User: What surface does this nanobody cover on its target, an Imm33 domain-containing immunity protein from Eubacteriales?

Target: MNNFGFVLATKMLVDGKRKVRYMYHEETDNPQDSGWRFFCGDEDDEYVNNPDNIAIYDINTILDIDKSILPYLDSATGTAFEREDENSTFIVSPDFNPDGEEG

Starting nanobody: QVQLQESGGGLVQAGGSLRLSCAASGSTYGILLMDWDRQAPGKQRELVATILDDGKIDYADSVKGRFTISRDNAKNTVYLQMNSLKPEDTAVYYCNAMQVLVLGRAKNYWGQGTQVTVSS

The two are predicted to dock like this:
């Protein structure tokens, strides 16, 4: 039974139980995959570019760590959200470009 | 790029067994998940079995206890052992691999499928 589908997140976020500071929703051609990706914001570029640091999780695993993401999960593919710290409100990320470098 | 090659399909009588293989080749680093799906004539494609890179396995209820998914990491190959086959198992069986790329993005690769036909 697939209600939401699985998500991807960094192992740093989940193993460290760190709040989400960056998240985005990408299109996927696997029905099991929700397309959501979560990051705690402490990851550097080397870390997030290493596939060994990314894993598959149930959305409830992320929600148990950070319930503040819940209102955003209905957002369309192609959107990204970021916040300065765990106490800040998420804003739409102006720099989201899944296929390129930020400008 | 990842290429997937399925094999092992064929015609078998009800109660029989088949073993499907899916060999992955090319740039296979970062594959987190491999699935077997199937599609019977006139039906939607359905998930049959999943194996994750950490060894977690899941099955569709209709095949639990009869089918076993396994992985040979040295050969980048996933197997589906299908026992106690029933006519309703008749379908094209597809292999999928999901590879994680940079920034947590994922790309899926699909094989061309292998026919399994179970006669009564």
């Amino acid at each position: 039974m697939n209600n939401f589908g699985f998500v991807l997140a960094t192992k740093m976020l989940v193993d460290g139980k760190r709040k989400v500071r960056y998240m985005y929703h990408e299109e996927t051609d696997n029905p099991q995959d929700s397309g959501w990706r979560f990051f705690c914001g402490d990851e550097d570029d080397e870390y997030v570019n290493n596939p060994d640091n990314i894993a598959i999780y149930d959305i409830n695993t992320i929600l148990d760590i950070d319930k503040s993401i819940l209102p955003y999960l209905d957002s369309a593919t192609g959107t990204a959200f970021e916040r300065e710290d765990e106490n800040s409100t998420f804003i739409v990320s102006p720099d989201f470009n899944p296929d390129g470098e930020e400008g | 790029q990842v290429q997937l090659q399925e094999s092992g399909g064929g015609l078998v009588q009800a109660g029989g067994s088949l073993r499907l293989s899916c060999a992955a080749s090319g740039s296979t680093y970062g594959i987190l998940l491999m699935d077997w799906d199937r599609q019977a004539p006139g039906k939607q494609r359905e998930l049959v079995a999943t194996i994750l890179d950490d060894g977690k396995i899941d099955y569709a209820d209709s095949v639990k206890g009869r089918f076993t998914i396994s992985r040979d990491n040295a050969k980048n190959t996933v197997y589906l052992q299908m026992n106690s086959l029933k006519p309703e198992d008749t379908a094209v069986y597809y292999c999928n691999a999901m590879q994680v790329l940079v920034l947590g993005r994922a790309k899926n690769y699909w094989g061309q499928g292998t026919q399994v036909t179970v006669s009564s």

Reply: It covers a largely hydrophobic set of target strands, including F6, Y24, I54 and I56, bordered by an acidic loop around E26 to D33 and a mostly helical stretch from V48 to D52. Numbering is sequential along each chain, not by an antibody scheme. All structures and binding effects here are computed, not measured. Each variant is compared with the template, the best design so far, beginning with your nanobody.

User: What does V100P do in the binder's CDR3?

Reply: It is computed to be unfavorable. Valine touches target P51 and I54, whereas proline reaches only P51. Binder Y29 and R105 also lose hydrogen bonds, suggesting that the constrained backbone shifts the wider fit.

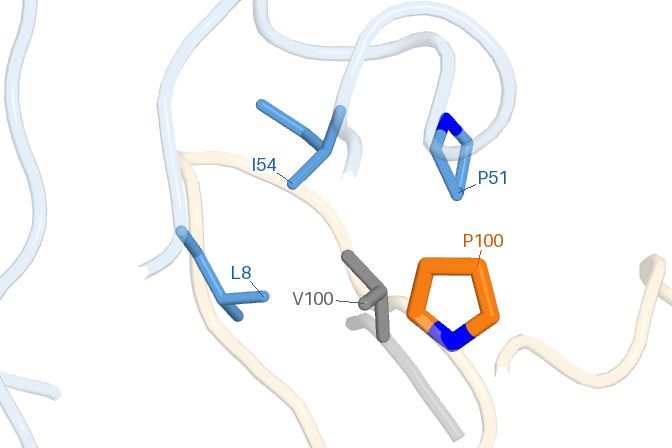
V100P, with the old side chain gray, the new one orange, and target L8, P51 and I54 blue. Dashes in these pictures mark polar contacts in a single prediction; some don't hold up in repeat predictions, and the text doesn't count them.

User: What about L33W+V102S?

Reply: Predicted binding is about unchanged, so the template stays. Tryptophan retains leucine's contacts with target F6 and I56 and adds Q32, while serine meets target N49 as valine does.

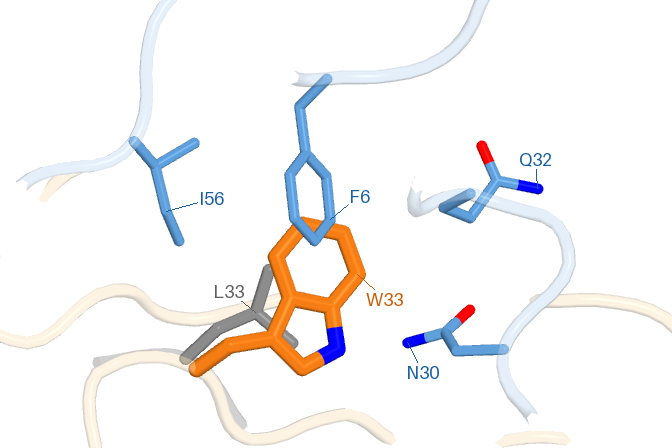
L33W beside target F6, Q32 and I56.

User: And Y29F+L103R?

Reply: The pair is computed to be neutral and is not kept. Without its hydroxyl, binder position 29 loses hydrogen bonds to target N50 and D52, while arginine adds a salt bridge to target D45. These effects may offset each other.

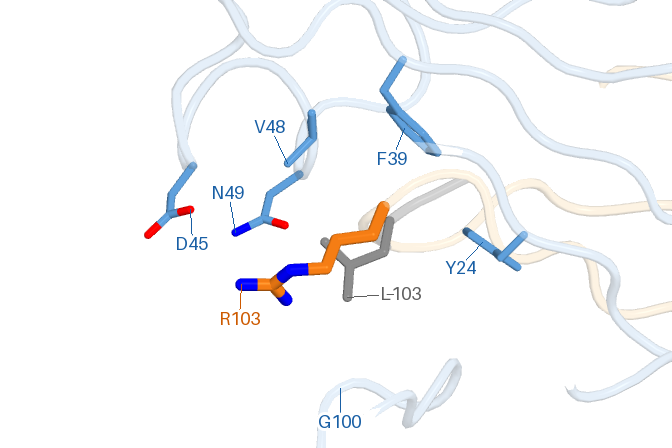
L103R near target Y24, D45 and V48.

User: How does R105L fare?

Reply: It is a predicted loss. Arginine lies against target Y24, E26 and P98, with hydrogen bonds to Y24 and the P98 backbone. Leucine merely grazes target E26, probably lacking the reach and polarity this spot suits.

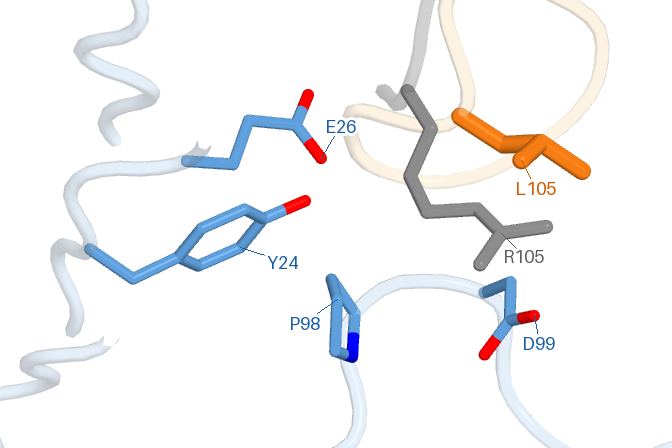
R105L with target Y24, E26 and P98.

User: What happens with N108H?

Reply: Little change is expected, and asparagine stays. Its hydrogen bonds to target D29 and N30 give way to one from histidine to target D33. Binder W110 also bonds to the target D29 backbone, so the loop remains engaged.

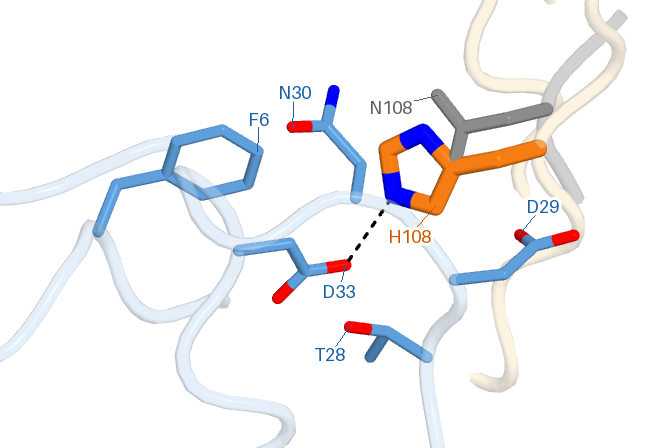
N108H among target D29, N30 and D33.

User: And N108R at the same position?

Reply: This substitution is expected to hurt greatly. The binder can no longer be placed reliably, so its new contacts are unknown. Arginine might seem suited to an acidic loop, but may be too long for a site that accepts asparagine and histidine.

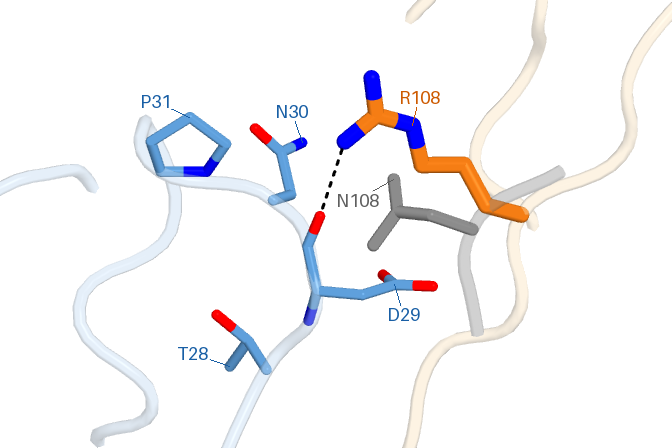
N108R with target T28, D29 and N30.

User: What does D35M do in CDR1?

Reply: It makes no appreciable predicted difference and is not adopted. Aspartate only brushes target N30 and Q32. Methionine rests more fully against that asparagine, apparently gaining little from a polar partner.

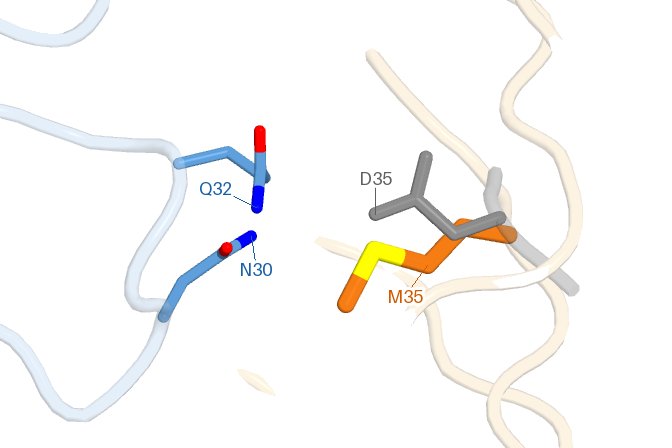
D35M beside target N30 and Q32.

User: How about V102R+L103I?

Reply: Together they are computed to be unfavorable. Arginine keeps the contact with target N49. Isoleucine reaches further hydrophobic residues, including target L8, F39 and I54, but loses leucine's backbone hydrogen bonds to target Y24 and V48. Those bonds may outweigh the added packing, though neither substitution is isolated.

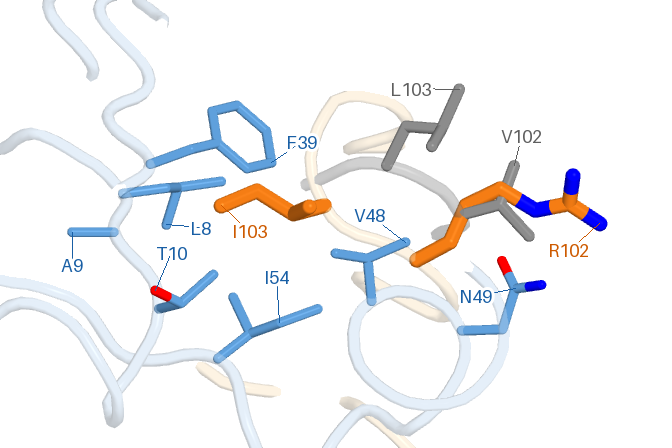
V102R+L103I near target F39, V48, N49 and I54.

User: And A106R+N108K?

Reply: The result is a large predicted loss. In the template, these positions hydrogen-bond to target E26, D29 and N30, but the variant has no dependable bound structure. It echoes N108R, although A106R could also contribute.

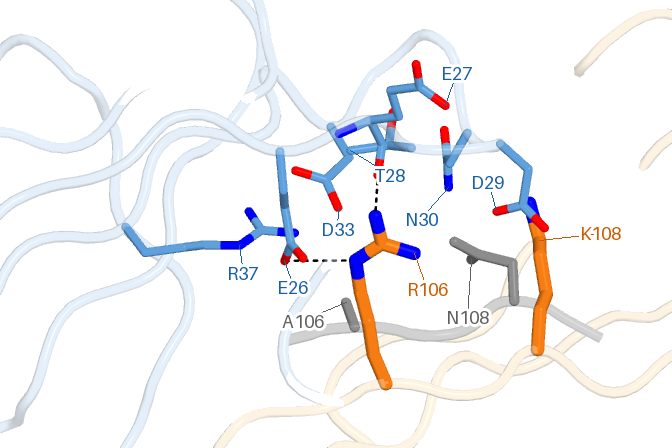
A106R+N108K with target E26, D29 and N30.

User: What is the effect of L32P?

Reply: It is expected to hurt. This CDR1 leucine covers target A55 and I56, while proline retains only I56. Binder Y29 also loses its hydrogen bond to target N50, so proline plausibly reshapes the loop.

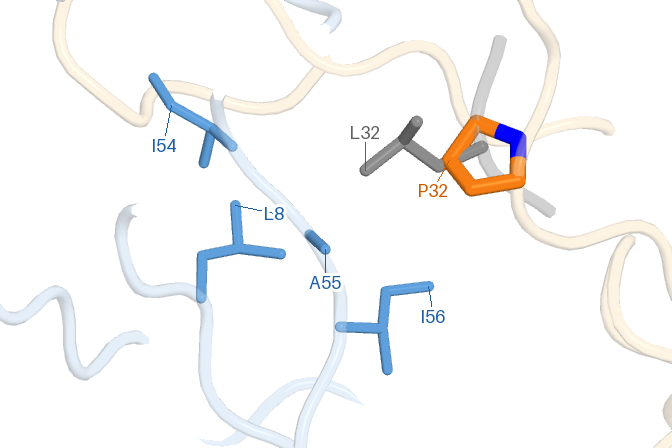
L32P beside target I54, A55 and I56.

User: What about L32W+L52Y?

Reply: This variant is computed to be strongly unfavorable. Both leucines, from CDR1 and CDR2, meet target I56. With the aromatic pair, the binder's placement becomes uncertain. Crowding is a possible cause, but neither substitution can be singled out.

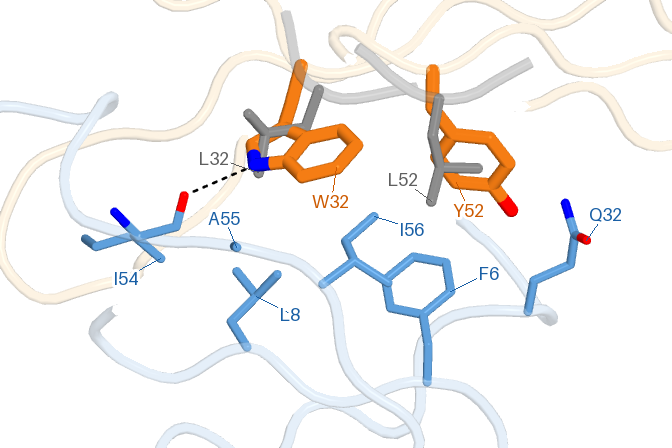
L32W+L52Y around target F6, A55 and I56.

User: How does G104D fare in CDR3?

Reply: It brings a large predicted loss. Glycine's backbone hydrogen bond to target R37 disappears, and aspartate sits against target Y24, near the like charge of target E102. Binder L103 also loses its backbone bond to target V48. Repulsion may help displace the loop.

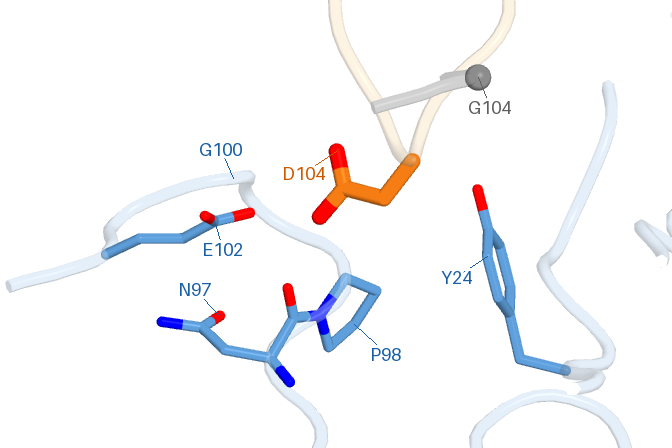
G104D near target Y24 and E102, with the old binder laid onto the new pose.

User: And G104A?

Reply: This is a predicted gain, and the variant becomes the template. Alanine preserves the backbone hydrogen bond to target R37 and adds packing against target R37, F39 and I54. Its methyl group appears to fill a small, mostly nonpolar space that glycine leaves empty and aspartate does not suit.

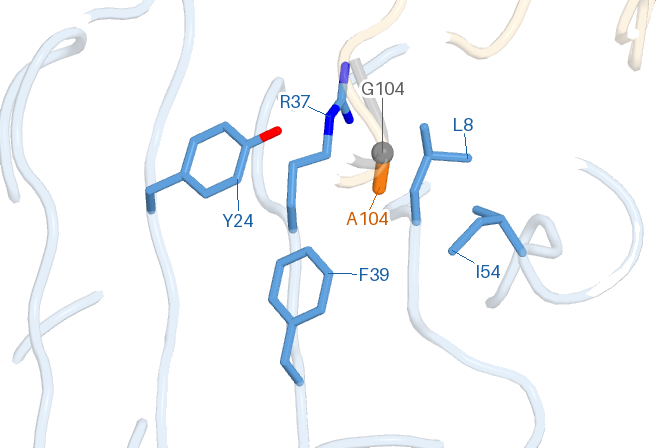
G104A among target R37, F39 and I54.

User: What does L103M do?

Reply: It is computed to be favorable and joins G104A in the template. Methionine keeps leucine's backbone hydrogen bonds to target Y24 and V48 while extending its packing from V48 to target Y22 and F39. The flexible, unbranched side chain probably reaches those rings without pulling the backbone away.

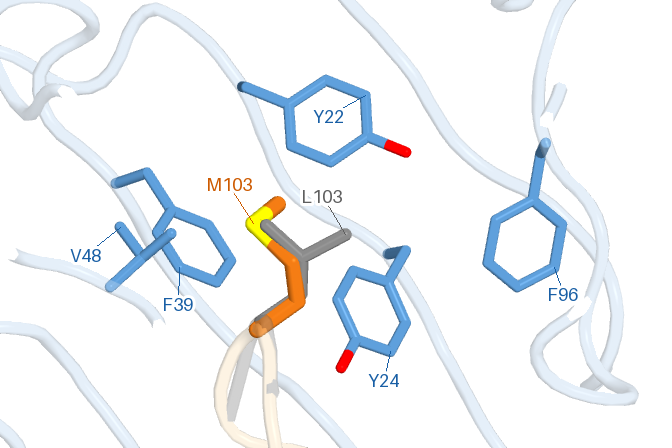
L103M with target Y22, Y24, F39 and V48.

User: How about L33P?

Reply: It is expected to hurt badly. Leucine lies on target F6 and I56, whereas proline makes no lasting target contact. A new salt bridge from binder K56 to target D58 does not compensate. Covering this patch, as tryptophan also does, seems important, and proline may distort CDR1 too.

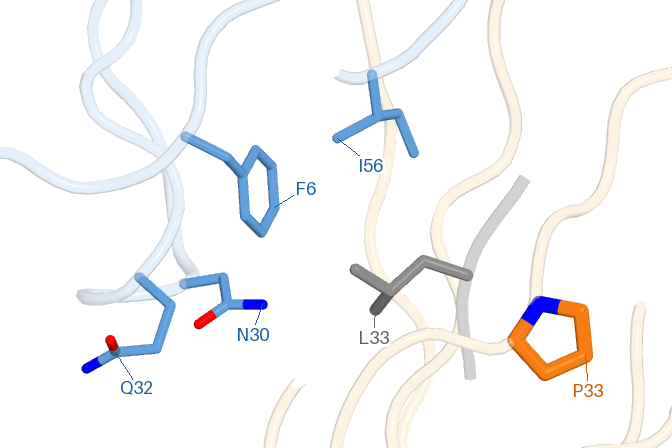
L33P near target F6 and I56.

User: And M98L?

Reply: A large loss is predicted. This CDR3 methionine spans target F6 and I56, while leucine touches only F6. Shorter reach may matter, but the contacts do not fully explain so large an effect.

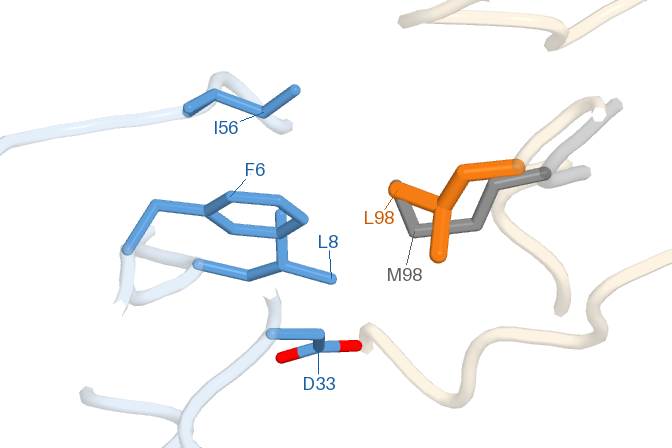
M98L beside target F6, L8 and I56.

User: What happens with L101G+V102P?

Reply: The pair is expected to help, and both enter the template. Binder position 101 still only skims target V48, and proline replaces valine against target N49. Elsewhere, binder Y29 gains packing with target D52, and binder R105 loses it with target E26. These contacts offer no clear explanation. Glycine and proline might together favor the CDR3 turn.

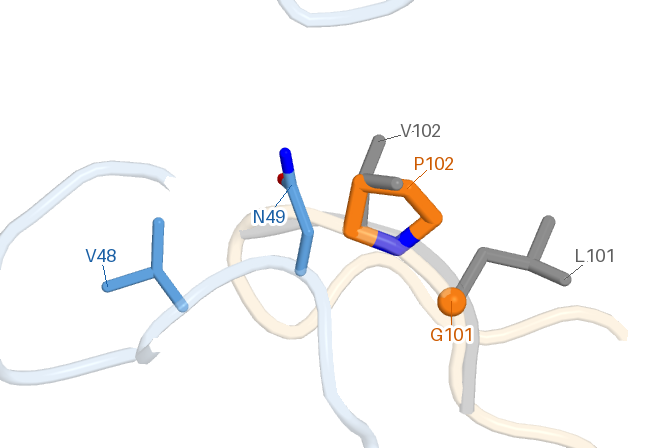
L101G+V102P with target V48 and N49.

User: What about L32P+A104P?

Reply: It is computed to be strongly unfavorable and is not kept. Binder position 32 loses target I54 and A55, position 104 loses target L8 and R37, and binder Y29 loses its hydrogen bonds. L32P alone is a predicted loss on the earlier template, so A104P's share is uncertain.

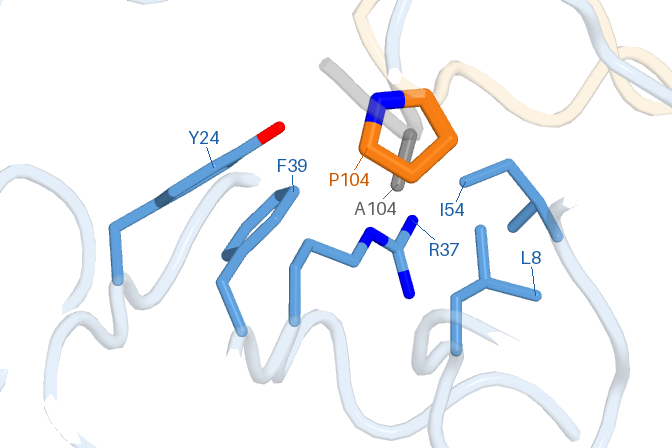
A104P among target L8, R37, F39 and I54.

User: Which design comes out best, and what does this target want?

Reply: The best carries L101G+V102P+L103M+G104A, a large predicted gain over the start, with a confidently modelled interface.

Final nanobody: QVQLQESGGGLVQAGGSLRLSCAASGSTYGILLMDWDRQAPGKQRELVATILDDGKIDYADSVKGRFTISRDNAKNTVYLQMNSLKPEDTAVYYCNAMQVGPMARAKNYWGQGTQVTVSS

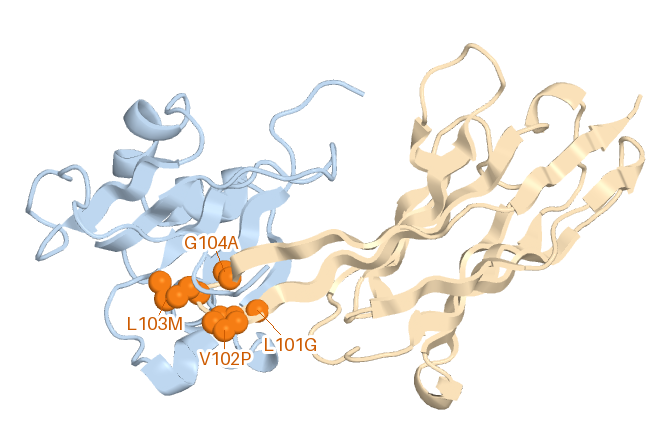
The final complex, with the target pale blue, the binder pale orange, and side chains that differ from the start as orange spheres.

The predictions favor hydrophobic coverage of the target's strands. Binder L32, L33, L52 and M98 gather around target I56, with methionine preferred over leucine at 98. Further along CDR3, they favor flexible methionine at 103 against target Y22, F39 and V48, and small alanine at 104 against target F39 and I54. Glycine and proline are favored as a pair just before them.

Polar contacts frame this packing. The CDR3 backbone bonds to target Y24, E26, R37 and V48, and binder R105 reaches target P98 and forms a salt bridge with target E26. Binder position 108 suits a compact hydrogen-bonding residue, either asparagine or histidine.

The predictions disfavor proline at binder positions 32, 33 and 100, aspartate at 104, leucine at 105, long cationic side chains at 108, and paired aromatics at 32 and 52. Overall, they favor added nonpolar contact that leaves the CDR3 backbone hydrogen bonds intact.